The starting design is an 84-residue minibinder that lays a face of its β-sheet and the adjoining loops against 6-carboxy-5,6,7,8-tetrahydropterin synthase. Every structure and binding effect described here is computed, not measured.

Target sequence: MWELTKSFHFEAAHSLKGTTLGENSEEIHGHSFRAEVTIRGMPDPATGMVMDLGLLERKIADVRKALDHKFLNKIEAIGLPTLENLSRYIWDSVQGAGDVTRVSVHRDSCGESCTYFGPQSK

Starting design: SNNRRRAKRVRMLNLFTGDLLEDVILDIPESELEAAIKRLVEKYGAKGGVKVNFDPDVAVAIFRDEKGELQIFIFPIEFLDENQ

Co-folded model of the target and the binder:
């Protein structure tokens, strides 16, 4: 069993106090984020690869474009732009790119991260 | 604490429209970067009261323009003496 990880960076602004544009602008902060997408599987005997990483790269490029240089609070699918909700949003955005087992989002400047393992079975 | 000069590419983008407003090379000490950002936003109606927030390689400037409208600009910062 192998894991493959692809990472990407984006810069975005957010507020975690539910601040809108006119309420409290001092709660809006810009951050560099680093995200990691991990897939798992067995290499195909014909190719020697778990999957064609080009598909994962294309989905990552799309989600990065949706996040980079954005005010994350305006992206409804994220909800409140916590690390938890960002990791889930990226998880949802990269589905179909192989057997994605986890997504993590990091703020390396302060050493914080969140890893999402996908929806819980309930 | 180290105020070494490092050439840096600084872009200024309107956070809501995505418009690239400035793309400049700044060869200044890092201690002068906030003041340089404030000068860039003055072209867009900032009169004072500009708030600047930093995370090491990105800044956000928040101000009200001449029409009283809130403006938020994001500044990706690329240090040009870094390997790619």
């Amino acid at each position: 069993m192998w894991e493959l990880t692809k990472s990407f960076h984006f810069e975005a602004a957010h507020s975690l106090k539910g601040t809108t544009l006119g309420e409290n602008s001092e709660e809006i902060h810009g951050h560099s984020f680093r995200a990691e997408v991990t897939i798992r599987g067995m290499p195909d005997p014909a190719t020697g690869m778990v999957m064609d990483l080009g598909l994962l790269e294309r989905k990552i490029a799309d989600v990065r474009k949706a996040l980079d240089h954005k005010f994350l609070n305006k992206i409804e699918a994220i909800g409140l732009p916590t690390l938890e909700n960002l990791s889930r949003y990226i998880w949802d955005s990269v589905q179909g790119a192989g057997d994605v087992t986890r997504v993590s989002v990091h703020r390396d400047s302060c050493g914080e991260s969140c890893t999402y393992f996908g929806p819980q079975s309930k | 604490s180290n105020n070494r000069r490092r050439a840096k590419r600084v872009r200024m983008l309107n956070l809501f429209t995505g418009d690239l407003l400035e793309d400049v090379i700044l060869d200044i000490p890092e201690s002068e970067l906030e003041a340089a950002i404030k000068r860039l936003v003055e072209k867009y109606g900032a009169k004072g009261g500009v708030k600047v927030n930093f995370d090491p390689d990105v800044a956000v400037a928040i101000f009200r323009d001449e029409k009283g409208e809130l403006q938020i600009f994001i500044f990706p910062i690329e240090f040009l003496d870094e390997n790619q």

Binder residues Asn53, Asp55, Val58 and Val60 run along target Ile28 to Ser32, while binder Leu13, Leu15 and Phe16 meet the target stretch from His69 to Lys74. Below, residues belong to the binder unless marked as the target's.

Problem. Leu13 rests against target His69, and Lys51 forms a salt bridge with target Glu26. Is p.Leu13Phe/p.Lys51Asn predicted to strengthen or weaken binding?

Solution. It is predicted to strengthen it, and this candidate becomes the working design, the basis for further swaps and comparisons. Both positions keep their partners, though the salt bridge goes. Target Phe71 gains a backbone hydrogen bond with Leu15 and contact with Ile72. Closer seating there may explain the gain, but neither swap can be credited alone.

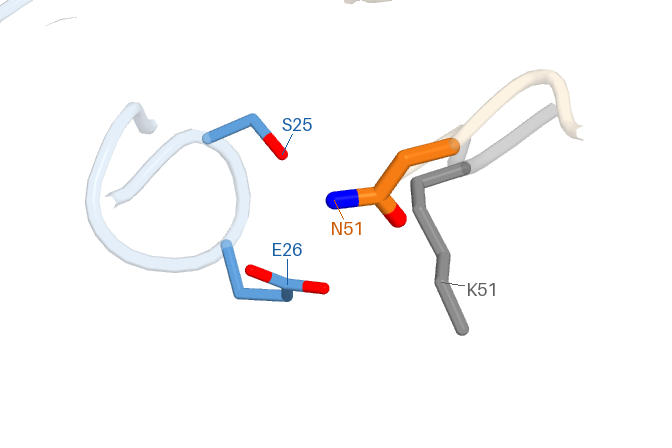
The p.Lys51Asn swap beside target Ser25 and Glu26, with the old side chain gray, the new one orange and target residues blue. Only one of the repeated predictions is pictured each time, with dashes for its possible hydrogen bonds; some don't hold up in repeat predictions, and the text doesn't count them.

Problem. Leu15 touches target Ala13, His69, Lys70 and Phe71, while Lys67 has no lasting contact. Would p.Leu15Ala/p.Lys67Asn be a step backward?

Solution. Yes, predicted binding worsens greatly. Neither new residue holds onto the target, and the binder sits differently. Losing leucine's bulk may contribute, but the accompanying swap leaves the cause open.

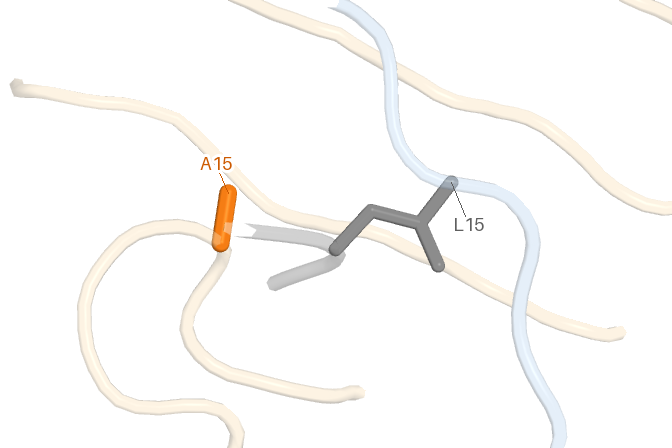
The p.Leu15Ala swap, with the earlier binder overlaid on the new pose.

Problem. Ile62 lies against target Ser25, and Ile72 against target Ile28 and Phe71. Is binding expected to be better with p.Ile62Leu/p.Ile72Thr?

Solution. No, far worse, and the binder cannot be placed reliably. Threonine is smaller and more polar than isoleucine, so it probably suits those two hydrophobic target side chains poorly.

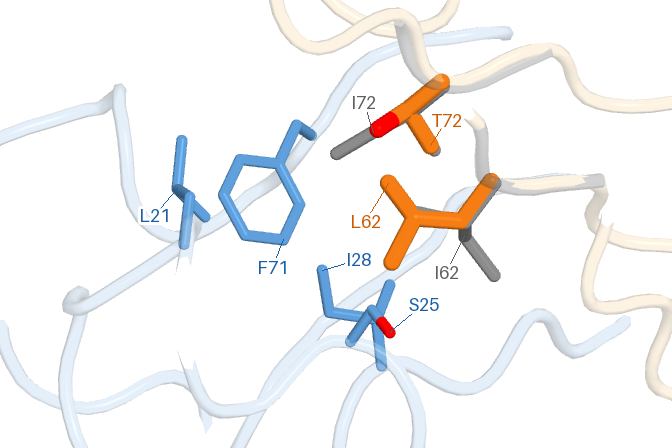
The p.Ile62Leu/p.Ile72Thr swaps, overlaid on the earlier pose near target Leu21, Ser25, Ile28 and Phe71.

Problem. Leu15 still sits among target Ala13 and His69 to Phe71, and Arg64, on the fourth strand, grazes target Gly22. Is p.Leu15Ala/p.Arg64Asn predicted to strengthen or weaken binding?

Solution. It is predicted to strengthen it greatly, and both swaps join the working design. Ala15 keeps the backbone hydrogen bond and packing with target Phe71, while Asn64 has no stable partner. Asn51 and Asp57 gain hydrogen bonds to target Ser25 and Ser32, respectively, and Ile74 trades target Glu11 for target Ala13. The sheet may settle better without the long arginine. The same alanine fares badly alongside p.Lys67Asn, so context matters in a way the contacts do not fully explain.

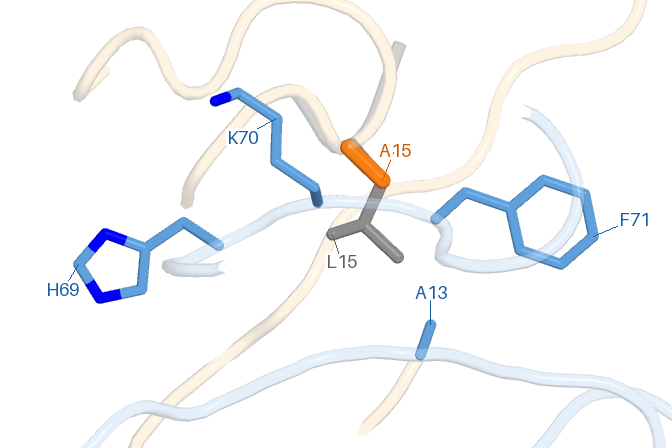
The p.Leu15Ala swap beside target Ala13, His69, Lys70 and Phe71.

Problem. Asp55, on the third strand, hydrogen-bonds to target His31 and Ser109, and Pro56 leans on that serine. Would p.Asp55Gln/p.Pro56Leu be a step backward?

Solution. Yes, predicted binding worsens sharply, and no dependable arrangement emerges. The short aspartate and rigid proline probably shape this turn to fit the target.

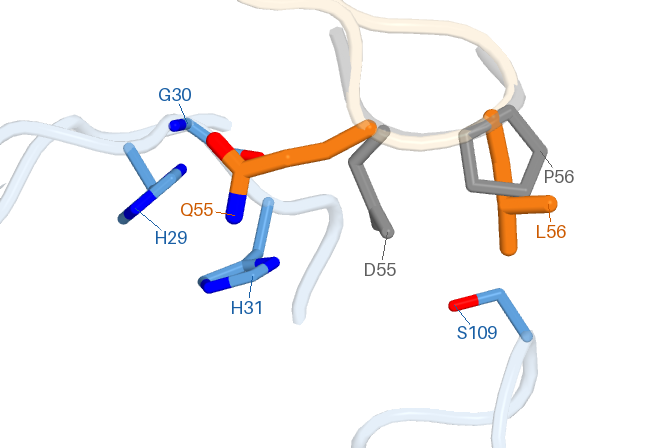
The p.Asp55Gln/p.Pro56Leu swaps, overlaid on the earlier pose near target His31 and Ser109.

Problem. Asn53 hydrogen-bonds to the backbone of target Ser25 and Ile28 and touches target His29. Val58 covers target Glu11 and Gly30 to Ser32. Is modelled binding better with p.Asn53His/p.Val58Asn?

Solution. No, far worse. His53 retains only target His29, and Asn58 merely skims the surface. Histidine apparently cannot reproduce the amide's backbone bonds, and polar asparagine seems a poor substitute for valine.

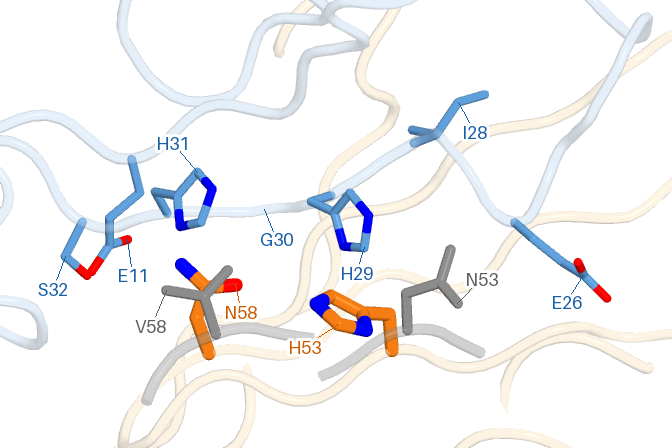
The p.Asn53His/p.Val58Asn swaps beside target Glu11 and Ile28 to Ser32.

Problem. On the fifth strand, Leu70 meets target Leu21 and Gly22, and Ile72 meets target Ile28 and Phe71. Is p.Leu70Met/p.Ile72Met predicted to strengthen or weaken binding?

Solution. It is predicted to weaken it greatly. The methionines keep all those partners except target Gly22, but Ala15 and Ile74 lose some packing and Asp57 loses its hydrogen bond. Flexible chains may brace the sheet less well than branched ones.

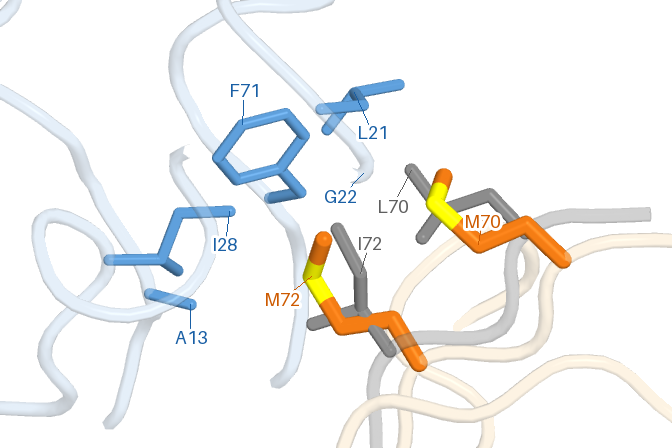
The p.Leu70Met/p.Ile72Met swaps beside target Leu21, Gly22, Ile28 and Phe71.

Problem. Phe13 lies on target His69, and Val60 lightly brushes target Ala13 and Ile28 to Gly30. Would p.Phe13Thr/p.Val60Ala be a step backward?

Solution. Yes, predicted binding is much worse. Thr13 still reaches target His69, while Ala60 brushes only target His29 and Gly30. Both swaps remove nonpolar bulk, probably leaving the interface underfilled.

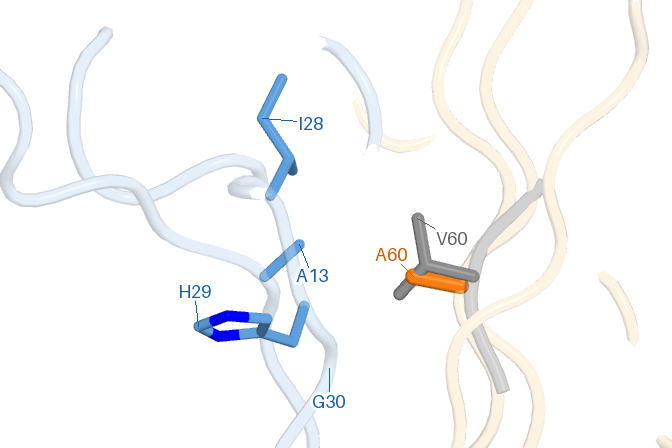
The p.Val60Ala swap beside target Ala13, Ile28, His29 and Gly30.

Problem. Phe13 contacts target His69, and Ala15 pairs its backbone with target Phe71. Is binding expected to be better with p.Phe13Asn/p.Ala15Ile?

Solution. No, far worse. Asn13 adds a hydrogen bond to target His69, and Ile15 touches target His69 to Phe71, but the backbone bond disappears, as does contact between Ile72 and target Phe71. Since leucine can keep that bond, isoleucine's branching near the backbone may matter more than its size.

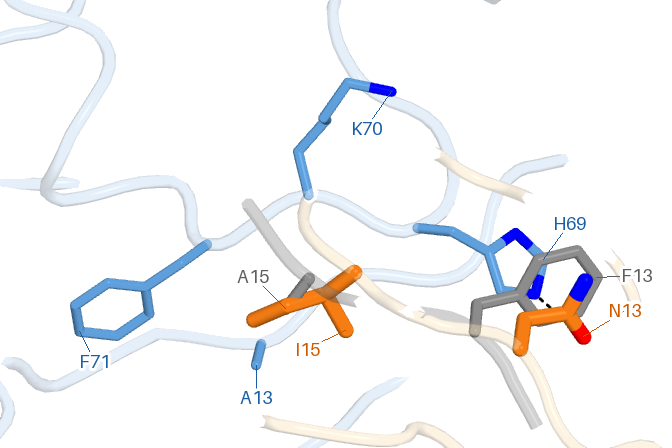
The p.Phe13Asn/p.Ala15Ile swaps beside target Ala13, His69, Lys70 and Phe71.

Problem. In the same loop, Ala15 holds target Phe71 and Phe16 rests on target Lys74. Is p.Ala15Gln/p.Phe16Lys predicted to strengthen or weaken binding?

Solution. It is predicted to weaken it severely. Gln15 touches target Lys70 and Phe71 without the backbone bond, and Lys16 finds no lasting partner. The missing bond and repulsion from the target's lysines are both plausible causes.

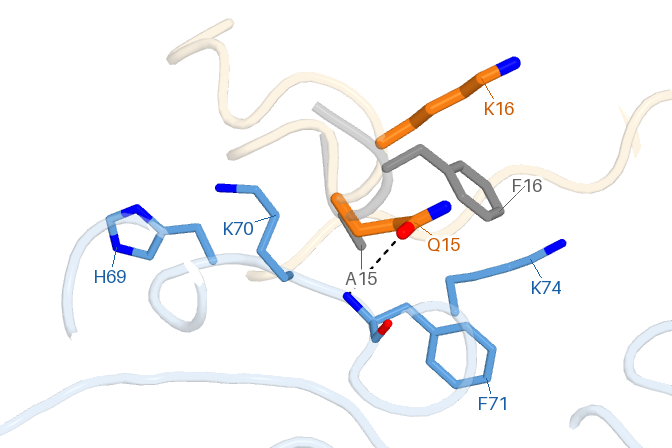
The p.Ala15Gln/p.Phe16Lys swaps beside target Lys70, Phe71 and Lys74.

Problem. Val60 skims target Ala13 and Ile28 to Gly30, while Ile74 nestles among target Ala12, Ala13, His69 and Lys70. Would p.Val60Ala/p.Ile74Gln be a step backward?

Solution. Yes, predicted binding falls steeply. Gln74 keeps only target Ala12, Ala60 just reaches target Gly30, and Asn51 and Leu70 also lose contacts. A polar amide probably fills the space beside the target's alanines poorly.

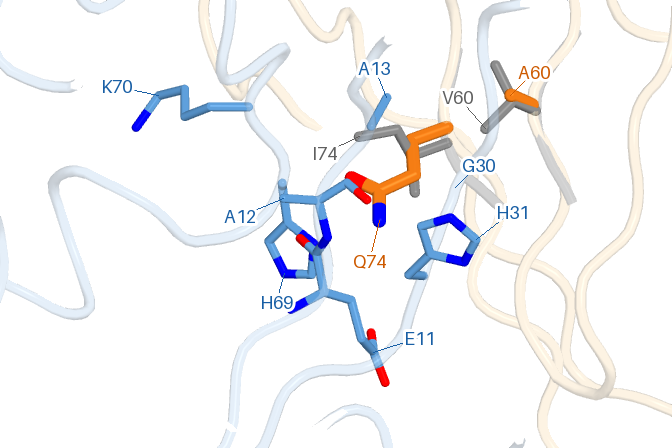
The p.Val60Ala/p.Ile74Gln swaps beside target Ala12, Ala13, Gly30, His69 and Lys70.

Problem. Phe16 leans on target Lys74, and Thr17 grazes target Lys70. Is modelled binding better with p.Phe16Glu/p.Thr17Gln?

Solution. No, far worse. Glutamate near lysines looks attractive, but the binder's placement becomes too uncertain to read contacts. An exposed charge pair may not repay the cost of displacing water.

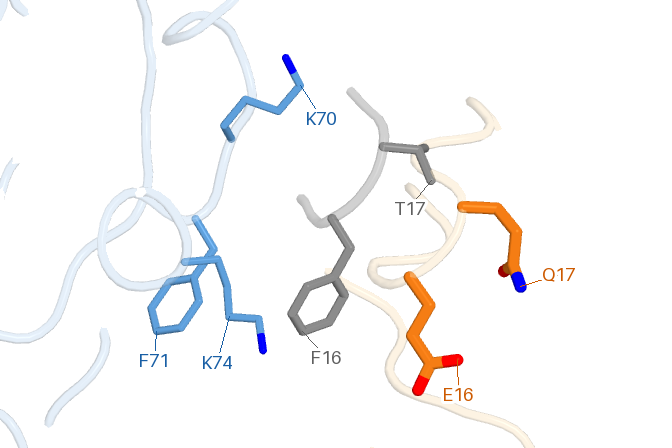
The p.Phe16Glu/p.Thr17Gln swaps, overlaid on the earlier pose near target Lys70, Phe71 and Lys74.

Problem. Phe16 touches target Lys74, and Val58 sits against target Glu11 and Gly30 to Ser32. Is p.Phe16Leu/p.Val58Lys predicted to strengthen or weaken binding?

Solution. It is predicted to weaken it greatly, leaving no trustworthy pose. Lysine is the more drastic swap, and its long, charged chain may not fit against the target's strands, even with a glutamate nearby.

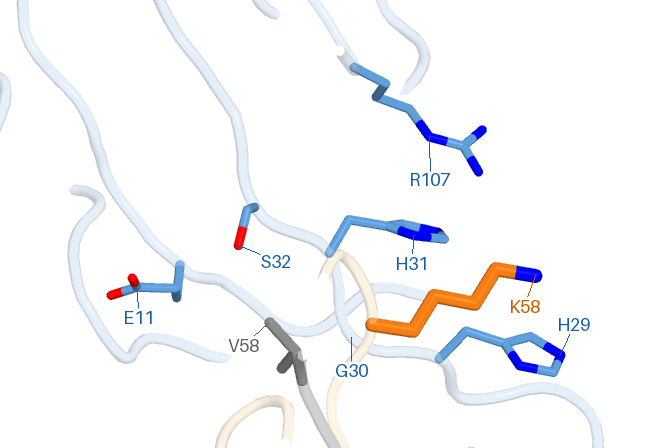
The p.Val58Lys swap, overlaid on the earlier pose near target Glu11, His31, Ser32 and Arg107.

Problem. Glu42, in the helix, has no regular target contact, while Val58 faces target Glu11 and Gly30 to Ser32. Would p.Glu42Lys/p.Val58His be a step backward?

Solution. Yes, predicted binding worsens. Lys42 stays unengaged. His58 keeps valine's partners and hydrogen-bonds to target Glu11, which also gains a salt bridge with Arg11. However, Asp55 and Asp57 lose their bonds to target Ser109 and Ser32, suggesting that the ring displaces the neighboring turn.

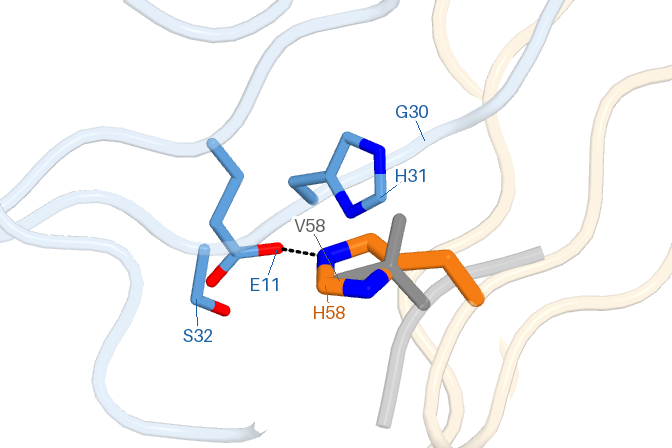
The p.Val58His swap beside target Glu11, Gly30, His31 and Ser32.

Problem. Ala15 and Ile72 both contact target Phe71, and Ile72 also meets target Ile28. Is binding expected to be better with p.Ala15Gly/p.Ile72His?

Solution. No, far worse, with no convincing placement. Glycine may loosen the loop while histidine brings polarity into a hydrophobic patch, undermining both holds on target Phe71.

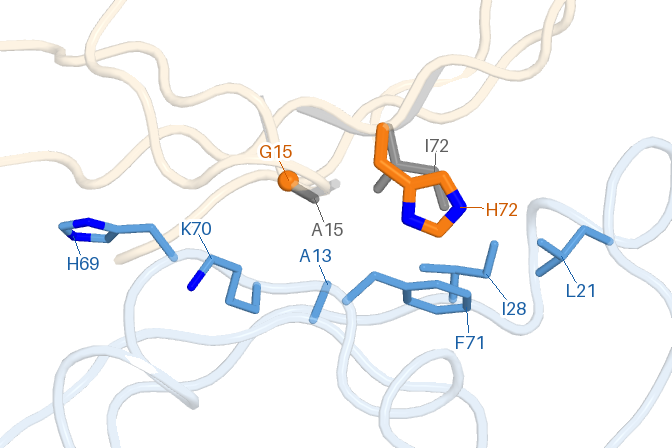
The p.Ala15Gly/p.Ile72His swaps, overlaid on the earlier pose near target Ile28 and Phe71.

Problem. Phe16 lies against target Lys74, and Asn51 hydrogen-bonds to target Ser25. Is p.Phe16Gln/p.Asn51Thr predicted to strengthen or weaken binding?

Solution. Neither; predicted binding stays about the same, and the working design is unchanged. Thr51 preserves the hydrogen bond, while Gln16 only brushes target Lys74. The ring at position 16 therefore seems dispensable, at least in this pairing.

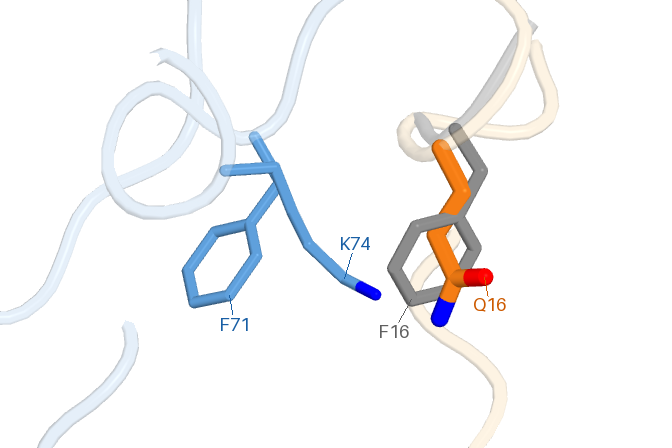
The p.Phe16Gln swap beside target Phe71 and Lys74.

Problem. Arg11 has glancing contact with target Glu11 and His69, as does Gly18 with target His69 and Lys70. Would p.Arg11Met/p.Gly18Tyr be a step backward?

Solution. Yes, predicted binding is far worse, and the pose is uncertain. Such light contacts do not explain the loss, though tyrosine might crowd a loop that relies on glycine's flexibility.

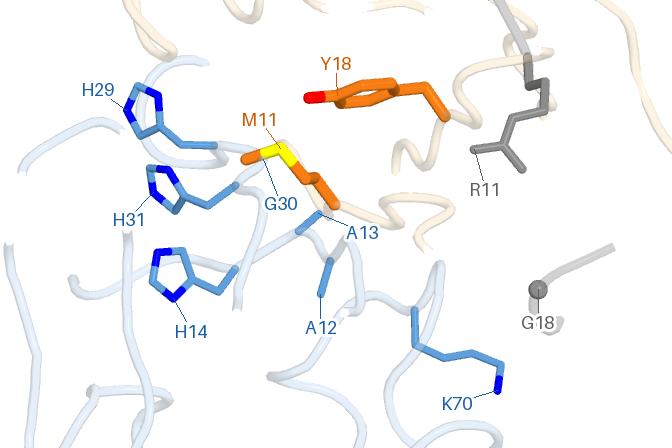
The p.Arg11Met/p.Gly18Tyr swaps, overlaid on the earlier pose near target Ala13, His14, His31 and Lys70.

Problem. Thr17 just reaches target Lys70, and Ile72 rests on target Ile28 and Phe71. Is modelled binding better with p.Thr17Ile/p.Ile72Phe?

Solution. No, far worse. Both positions keep their partners, although Ile74 loses target Lys70. The larger ring may lift the strand, but the contacts alone hardly account for so large a drop.

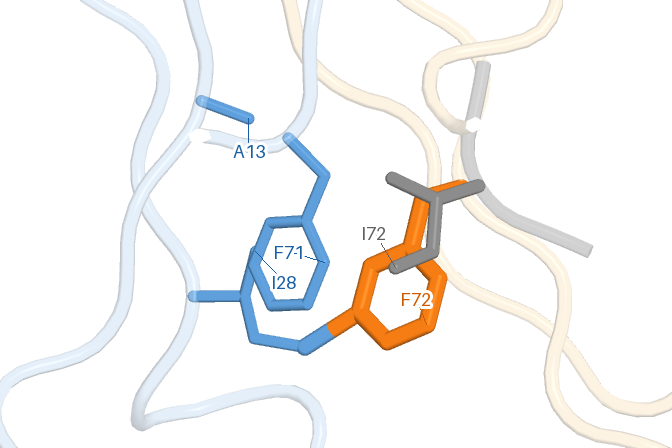
The p.Ile72Phe swap beside target Ala13, Ile28 and Phe71.

The best candidate overall carries p.Leu13Phe/p.Leu15Ala/p.Lys51Asn/p.Arg64Asn. It is predicted to bind far better than the starting design, with a confidently modelled interface.

Final design: SNNRRRAKRVRMFNAFTGDLLEDVILDIPESELEAAIKRLVEKYGAKGGVNVNFDPDVAVAIFNDEKGELQIFIFPIEFLDENQ

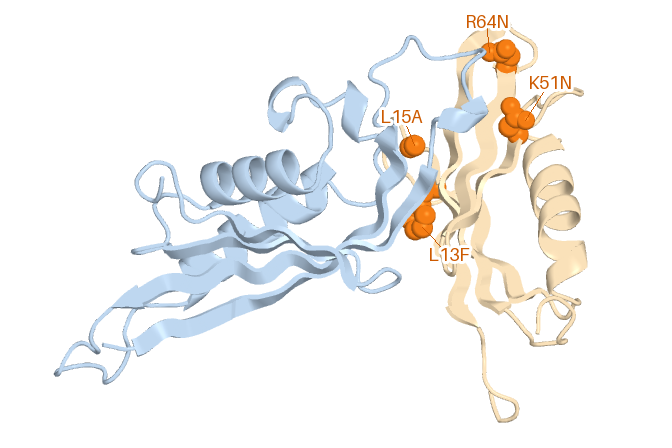
The whole final complex, with the target pale blue, the binder pale orange and side chains that differ from the start as orange spheres.

Because the swaps come in pairs, preferences at single positions are inferences. The predictions favor a sheet with branched hydrophobic side chains: Val58 against target Glu11 and Gly30 to Ser32, Leu70 on target Leu21, Ile72 on target Ile28 and Phe71, and Ile74 beside target Ala12 and Ala13. Short polar residues supply the hydrogen bonds: asparagine or threonine at 51 to target Ser25, Asn53 to the target backbone, Asp55 to target His31 and Ser109, and Asp57 to target Ser32.

They also favor a large nonpolar residue at 13 against target His69, and a backbone bond from position 15 to target Phe71, with alanine doing best when accompanied by Asn64. They disfavor candidates that put charge at 16, shrink Val60, remodel the Asp55 and Pro56 turn, or replace Val58, Ile72 or Ile74 with polar or bulkier residues. An added hydrogen bond or salt bridge is not expected to help if it disturbs that fit.